A tyrosine flanked by glutamates sits on the mostly helical binding site of the target, a conserved domain protein from Paenibacillus. The binder is a nanobody. Every structure and every effect on binding described here is computed, and none is measured.

Target sequence: MLVKWLEPVIESECEEINDQLLHNENGEVYSSVITIIKKNVNLDENESYELENCFLVAIRNAVEVSYRKGLIDGISIYRK

Starting nanobody: EVQLVESGGGLVQPGGSLTLSCAASGFSVRINTMAWYRQAPGKKRELVAGIGVSGITAYMDSVKGRFTISRDNAKNSVYLQMNSLRAEDTAVYYCATERVPYGEVYDVWGQGTLVTVSS

Here is the predicted structure of the unmutated complex.
């Protein structure tokens, strides 16, 4: 039961999580994937760009869905 | 609020140069794929150049070697340096990024800036 005024907070928290997954404490997996892409001699620059973008989109979708699910499930547990 | 504001368009002679700027607010360019698109009258909008979070760049074939995309994370801005301009580069240029609300992927677009290359 999420209200519209929570949307800016959810957006901000998901942005912070994404930043950590790309740059900070959990960025090692992302960096490893980028290294593999850059080493692949069969990918040109445009293909590498598209593959990175696909991976970023997948990360963003997973963070968004998981954060909202966790929030909803937490509210449900509290109310029981 | 998420906004992208393009600037730097104008009238230029063939062979000339322009630098387009895109200022972002409400989100960080540092964690987003950023791109320039263009649309000429009667044509579909097409990707001109893109830059990933890792710094990997992509260019459409007709602009490679002439255009350079760059990002300045401190200014939360993206640039397109356009050199050796041609009449076919005449278009409205748009800055764009992807956003992820509710597990959906959305492109966020600016208002566009017109580039006219006179023959």
């Amino acid at each position: 039961m999420l209200v519209k005024w929570l949307e800016p907070v959810i957006e901000s928290e998901c942005e912070e999580i994404n930043d950590q997954l790309l740059h900070n404490e959990n960025g090692e997996v992302y960096s490893s994937v980028i290294t593999i892409i850059k080493k692949n001699v069969n990918l040109d620059e445009n293909e590498s760009y598209e593959l990175e973008n696909c991976f970023l989109v997948a990360i963003r979708n997973a963070v968004e869905v998981s954060y909202r699910k966790g929030l909803i499930d937490g509210i449900s547990i509290y109310r029981k | 609020e998420v906004q992208l504001v393009e600037s730097g368009g104008g009238l230029v002679q063939p062979g000339g140069s322009l630098t387009l700027s895109c200022a972002a607010s409400g989100f960080s360019v540092r964690i987003n794929t950023m791109a320039w698109y263009r649309q000429a009258p009667g044509k579909k909008r097409e990707l001109v150049a893109g830059i990933g979070v890792s710094g990997i760049t992509a260019y459409m074939d007709s602009v490679k070697g002439r255009f350079t995309i760059s990002r300045d994370n401190a200014k939360n801005s993206v640039y397109l340096q356009m050199n050796s301009l041609r009449a076919e580069d005449t278009a409205v240029y748009y800055c764009a990024t992807e956003r992820v609300p509710y597990g959906e992927v959305y492109d966020v677009w600016g208002q566009g800036t017109l580039v006219t290359v006179s023959s």

Residues are numbered sequentially along each chain, not by an antibody scheme, and that target tyrosine is Tyr49. Each round mutates the parent, the best nanobody so far, and mutations carry forward only when the variant outranks it.

## Round 1

What does Gly50Phe do in CDR2?

Prediction: It is expected to be harmless. Glycine only grazes target Tyr49, while phenylalanine rests against target Ser48, Tyr49 and Glu52. Losses elsewhere, including a backbone hydrogen bond to target Glu52, may cancel the gain.

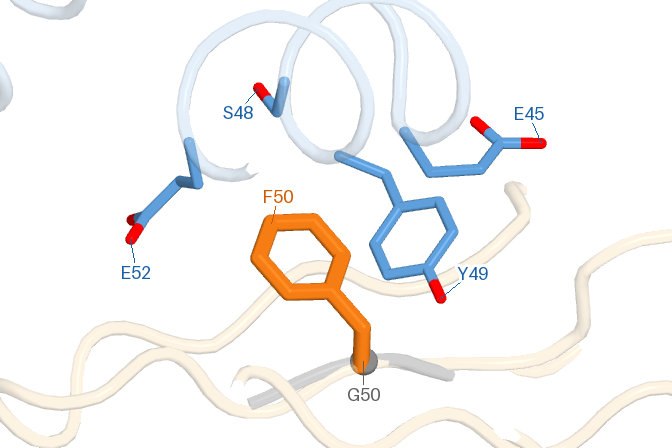
Gly50Phe (old side chain gray, new orange) near target Ser48, Tyr49 and Glu52 (blue), with the parent overlaid on the new pose. The close-ups each come from a single predicted structure, whose polar contacts are dashed; only those that persist from model to model count as bonds in the text.

## Round 2

How does Ser54Asp fare in CDR2?

Prediction: It is expected to hurt badly. Serine touches target Ile34 and hydrogen-bonds to target Glu52, which would probably repel an aspartate. The variant cannot be placed reliably on the target.

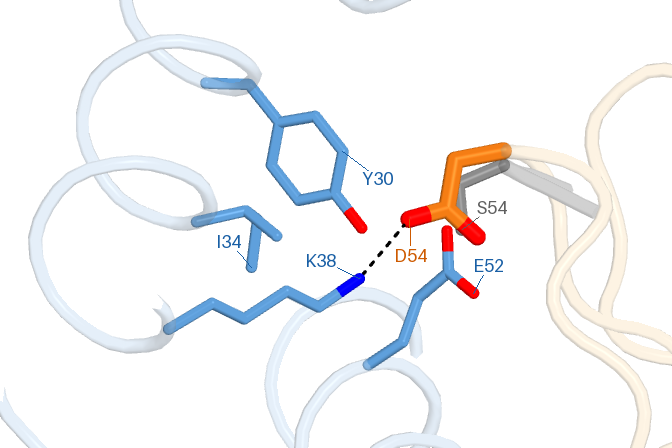
Ser54Asp with target Ile34, Lys38 and Glu52.

## Round 3

Does adding a hydroxyl through Phe27Tyr matter in CDR1?

Prediction: No real change is expected. Either ring only brushes target Glu15, whose hydrogen bond with binder Ser28 moves from the serine's backbone to its side chain.

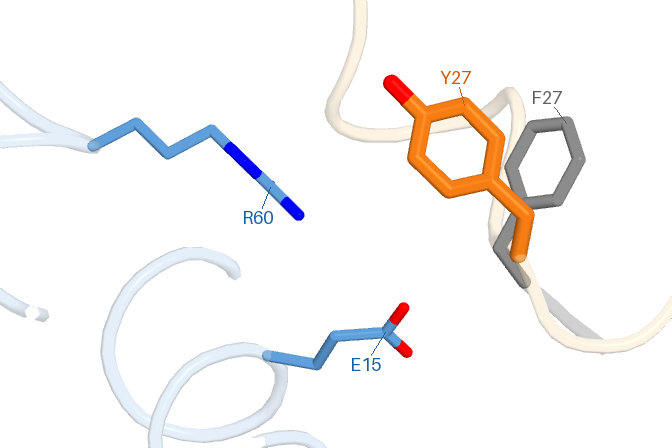
Phe27Tyr with target Glu15 and Arg60.

## Round 4

What follows from Ile56Asp in CDR2?

Prediction: It is predicted to be very harmful. Isoleucine lies against target Lys38, Ser48 and Tyr49. No dependable pose emerges with aspartate, plausibly because a short, charged group cannot replace that nonpolar packing.

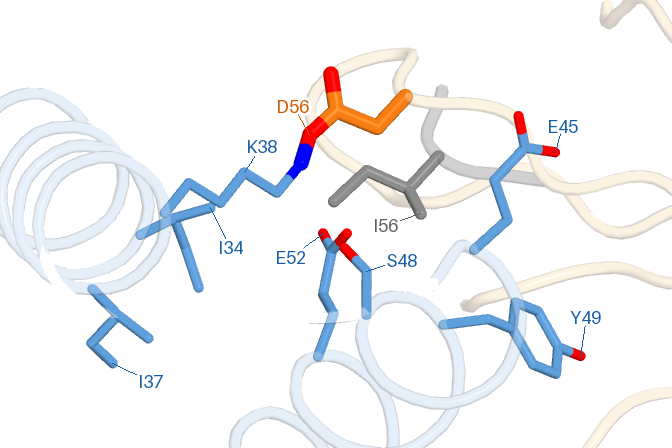
Ile56Asp with target Lys38, Ser48 and Tyr49.

## Round 5

What does Arg30Gln/Val100His do across CDR1 and CDR3?

Prediction: The pair is expected to hurt. Glutamine gives up arginine's salt bridge to target Asp19. Valine's packing against target Arg60 and Asn61 also goes, with histidine merely skimming target Asn53 and Val57. Either loss could be responsible.

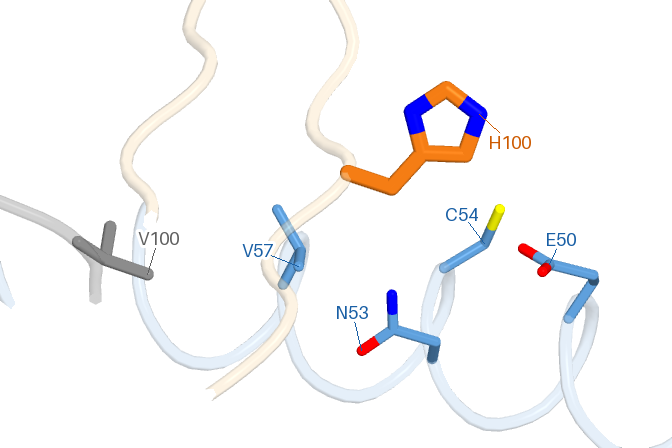
Val100His near target Asn53 and Val57, with the parent overlaid on the new pose.

## Round 6

How does Gly52Tyr/Val100His compare with the parent?

Prediction: It is expected to hurt greatly. The parent's CDR2 glycine lightly touches target Tyr49 and Glu52, where a large ring may not fit. With no trustworthy pose and the CDR3 valine also replaced, the cause stays uncertain.

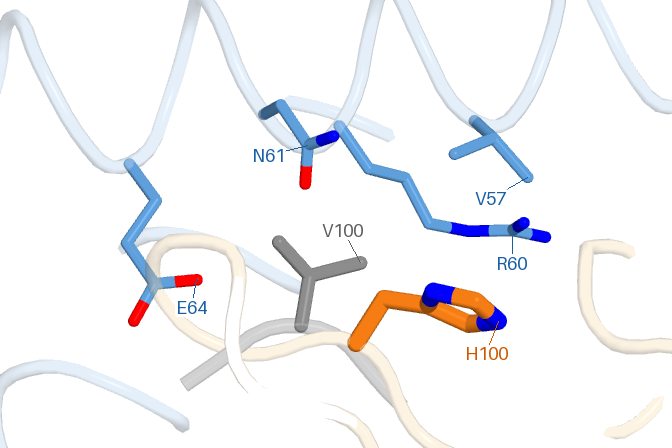
Val100His with target Val57, Arg60 and Asn61.

## Round 7

What happens with Glu98Gly/Gly103Leu in CDR3?

Prediction: The combination is predicted to be harmful. Glutamate's hydrogen bond to target Asn53 disappears, as does binder Gly103's faint contact with target Asn61 and Val65. Neither replacement engages the target consistently, so the losses appear uncompensated.

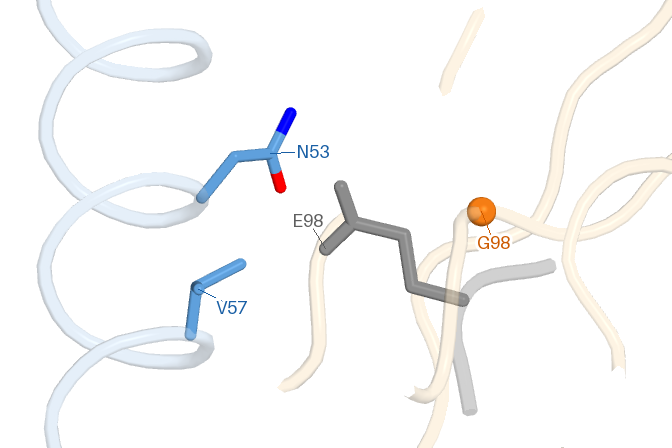
Glu98Gly with target Asn53 and Val57.

## Round 8

What is the effect of Ser28Leu/Ala58Arg, in CDR1 and CDR2?

Prediction: It is expected to hurt. Leucine trades a backbone hydrogen bond to target Glu15 for packing against target Asp19. Arginine keeps alanine's contact with target Tyr49, leaves target Asn46 and forms a salt bridge to target Glu50. Lost CDR2 packing against target Leu22, Ile34 and Lys38 may outweigh that bridge.

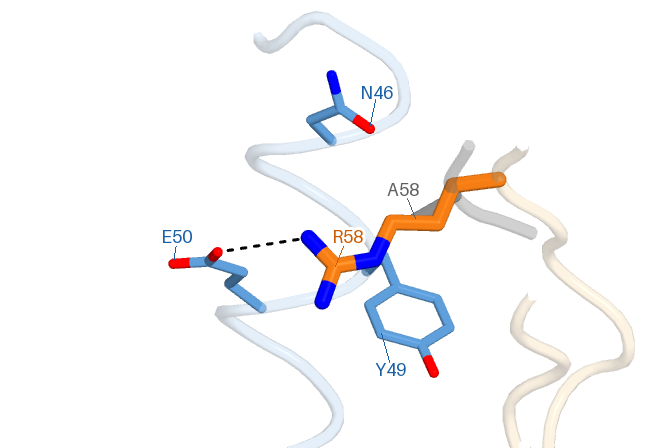
Ala58Arg with target Asn46, Tyr49 and Glu50.

## Round 9

How does CDR1 respond to Arg30His/Ile31Tyr?

Prediction: These mutations are predicted to be harmful. They replace an arginine paired with target Asp19 and an isoleucine nestled against target Glu15, Asp19 and Leu22. The variant's placement is too uncertain to show what either ring does.

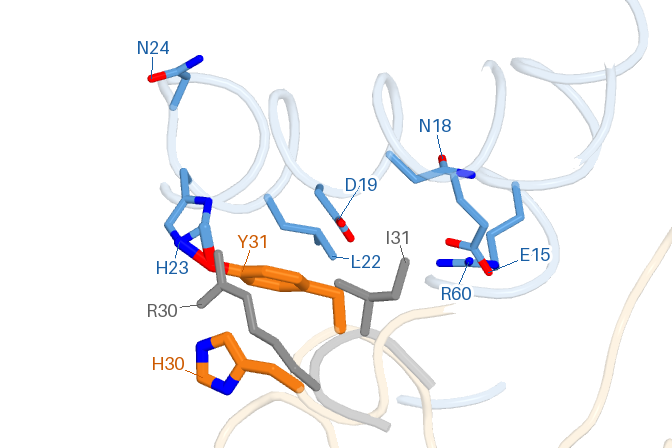
Arg30His/Ile31Tyr with target Glu15, Asp19, Leu22 and His23.

## Round 10

What does Ala58Arg do alone?

Prediction: It is expected to hurt severely. Alanine fits against target Asn46 and Tyr49, whereas arginine yields no reliable pose. The contacts do not explain why it fares worse without Ser28Leu.

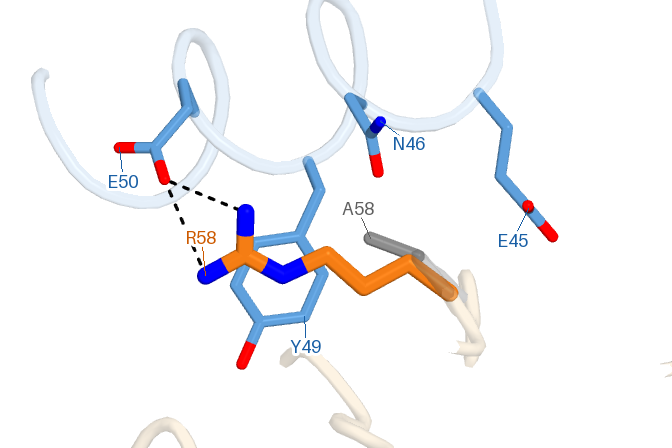
Ala58Arg with target Glu45, Asn46, Tyr49 and Glu50.

## Round 11

What comes of Ile31Ser in CDR1?

Prediction: It is expected to help. Isoleucine presses a nonpolar group against target Leu22 but also against the acidic target Glu15 and Asp19. Serine instead hydrogen-bonds to target Asp19 and His23, and through its backbone to target Asn18. A small hydroxyl seems to suit this polar patch, and the variant becomes the parent.

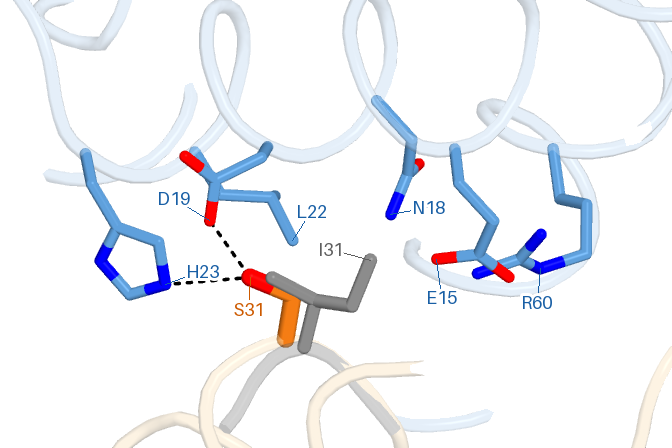
Ile31Ser with target Asn18, Asp19 and His23.

## Round 12

How does Ile56Phe fare in CDR2?

Prediction: It is predicted to be harmless, with no clear gain. The ring keeps isoleucine's partners and also reaches target Ile34, Ile37 and Glu52. Either hydrophobic side chain apparently suffices, and isoleucine stays.

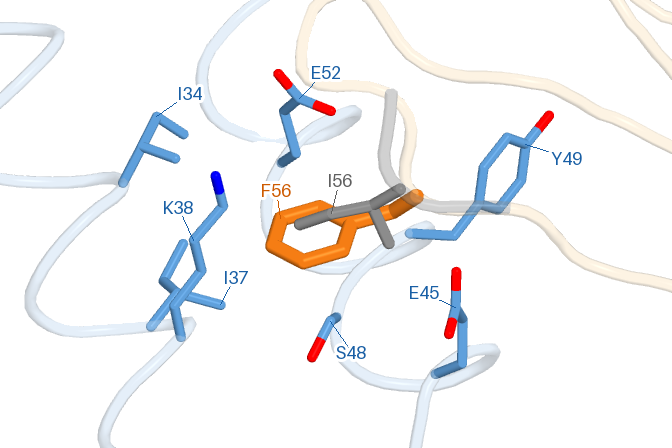
Ile56Phe with target Ile34, Ile37, Lys38 and Tyr49.

## Round 13

What does Glu98Phe do in CDR3?

Prediction: It is predicted to be helpful. The hydrogen bond to target Asn53 goes, but the ring keeps contact with target Val57 and adds target Leu56, while binder Val105 also settles against that valine. Covering this nonpolar patch probably repays the lost bond. The mutation joins Ile31Ser in the parent.

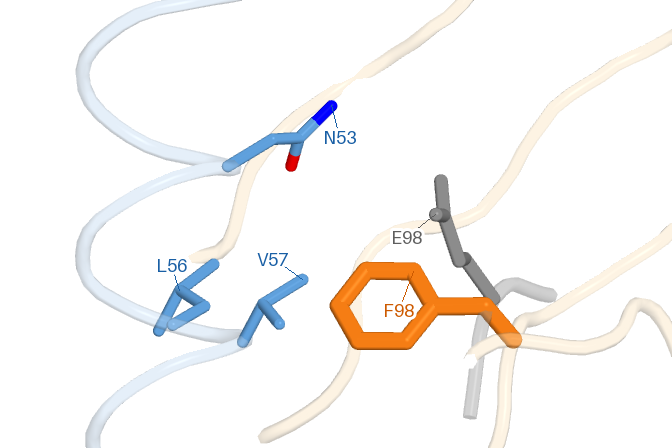
Glu98Phe with target Asn53, Leu56 and Val57.

## Round 14

What happens when Gly50Glu adds a charge to CDR2?

Prediction: It is expected to make little difference. Where glycine hardly reaches target Tyr49, glutamate leans on it, hydrogen-bonds to target Ser48 and forms a salt bridge with target Lys38. Repulsion from target Glu52 and a shifted pose that sheds CDR1 contacts may offset these gains.

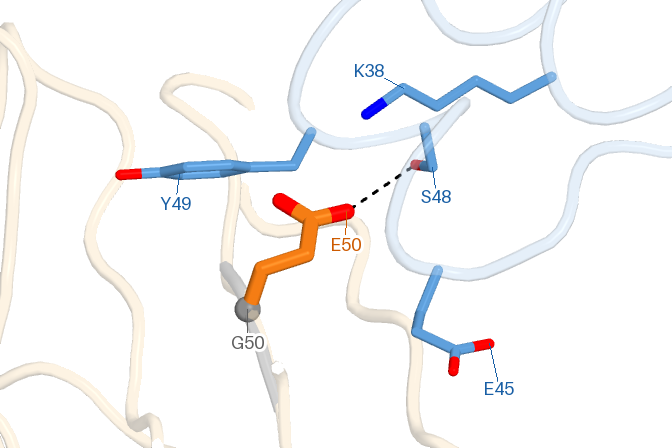
Gly50Glu near target Lys38, Ser48 and Tyr49, with the parent overlaid on the new pose.

## Round 15

How does CDR2 respond to Gly52Thr/Ala58Lys?

Prediction: The pair is expected to help. Threonine turns glycine's glancing contact with target Tyr49 and Glu52 into packing, and hydrogen-bonds to that glutamate. Lysine retains alanine's contacts with target Asn46 and Tyr49 and adds a salt bridge to target Glu50. Both plausibly suit this acidic stretch, though neither is tested alone. Both enter the parent.

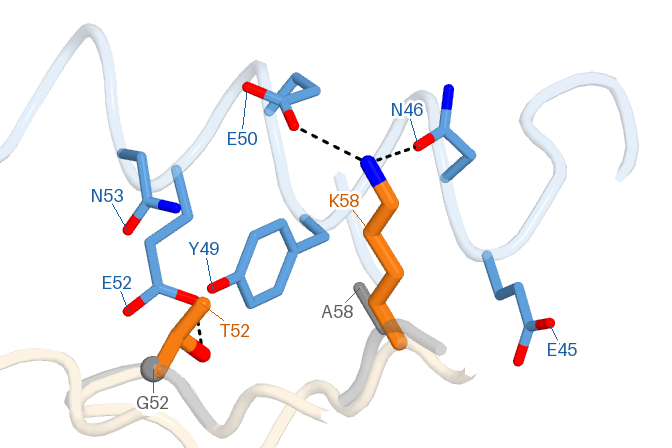
Gly52Thr/Ala58Lys with target Asn46, Tyr49, Glu50 and Glu52.

## Round 16

What follows from Thr52Lys/Phe98Tyr, in CDR2 and CDR3?

Prediction: The combination is predicted to be very harmful. In the parent, threonine hydrogen-bonds to target Glu52 and phenylalanine now lies against target Asn53 and Val57. Larger replacements may crowd these spots, but no credible pose emerges and neither mutation can be singled out.

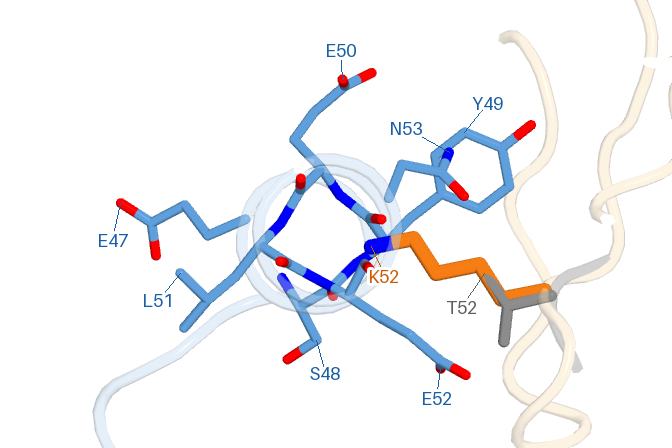
Thr52Lys near target Tyr49, Glu52 and Asn53, with the variant overlaid on the parent's pose.

## Round 17

What is the effect of Thr52Asn/Ile56Lys in CDR2?

Prediction: It is expected to hurt greatly. Asparagine preserves threonine's contacts and adds a hydrogen bond to the backbone of target Tyr49. Lysine still touches that tyrosine but loses isoleucine's packing against target Lys38 and Ser48. Given Ile56Asp, the lysine is the likelier cause, although it is not tested alone.

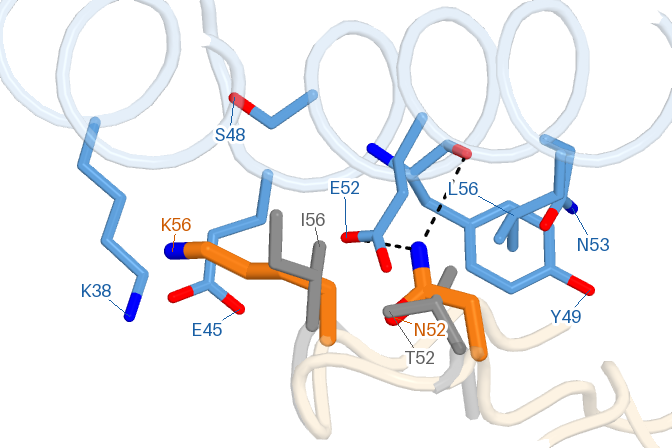
Thr52Asn/Ile56Lys with target Lys38, Ser48, Tyr49 and Glu52.

## What this target wants

The best design is the round 15 variant, Ile31Ser/Gly52Thr/Ala58Lys/Glu98Phe, which is predicted to bind far better than the starting nanobody and has a confidently modelled interface.

Final nanobody: EVQLVESGGGLVQPGGSLTLSCAASGFSVRSNTMAWYRQAPGKKRELVAGITVSGITKYMDSVKGRFTISRDNAKNSVYLQMNSLRAEDTAVYYCATFRVPYGEVYDVWGQGTLVTVSS

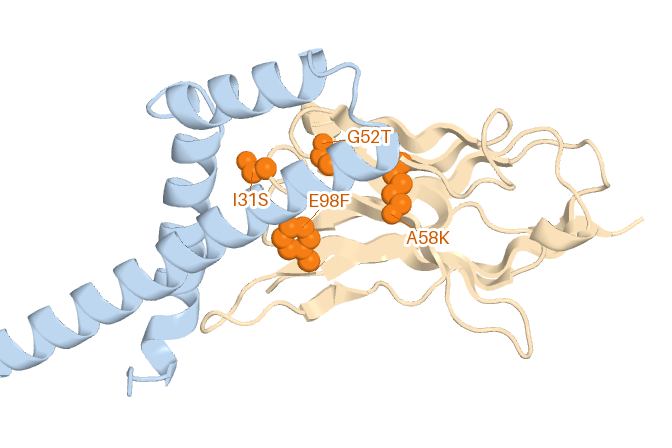
The final complex, with the target pale blue, the binder pale orange and side chains that differ from the start as orange spheres.

In CDR1, the predictions favor a small polar residue at position 31, facing target Asp19 and His23. In CDR3, they favor phenylalanine at 98, over target Val57. In CDR2, they favor serine at 54 for hydrogen bonding to target Glu52, a hydrophobic side chain at 56 against target Lys38 and Tyr49, and threonine at 52 together with lysine at 58. Binder Arg30 and Val100 seem worth keeping, though they are replaced only in double mutants.

The predictions disfavor aspartate at binder position 54 or 56 and arginine at 58. Less certainly, they also disfavor lysine at 56 and tyrosine or lysine at 52. Extra contacts alone are not enough: larger residues at binder position 50 gain some, lose others and leave predicted binding about the same.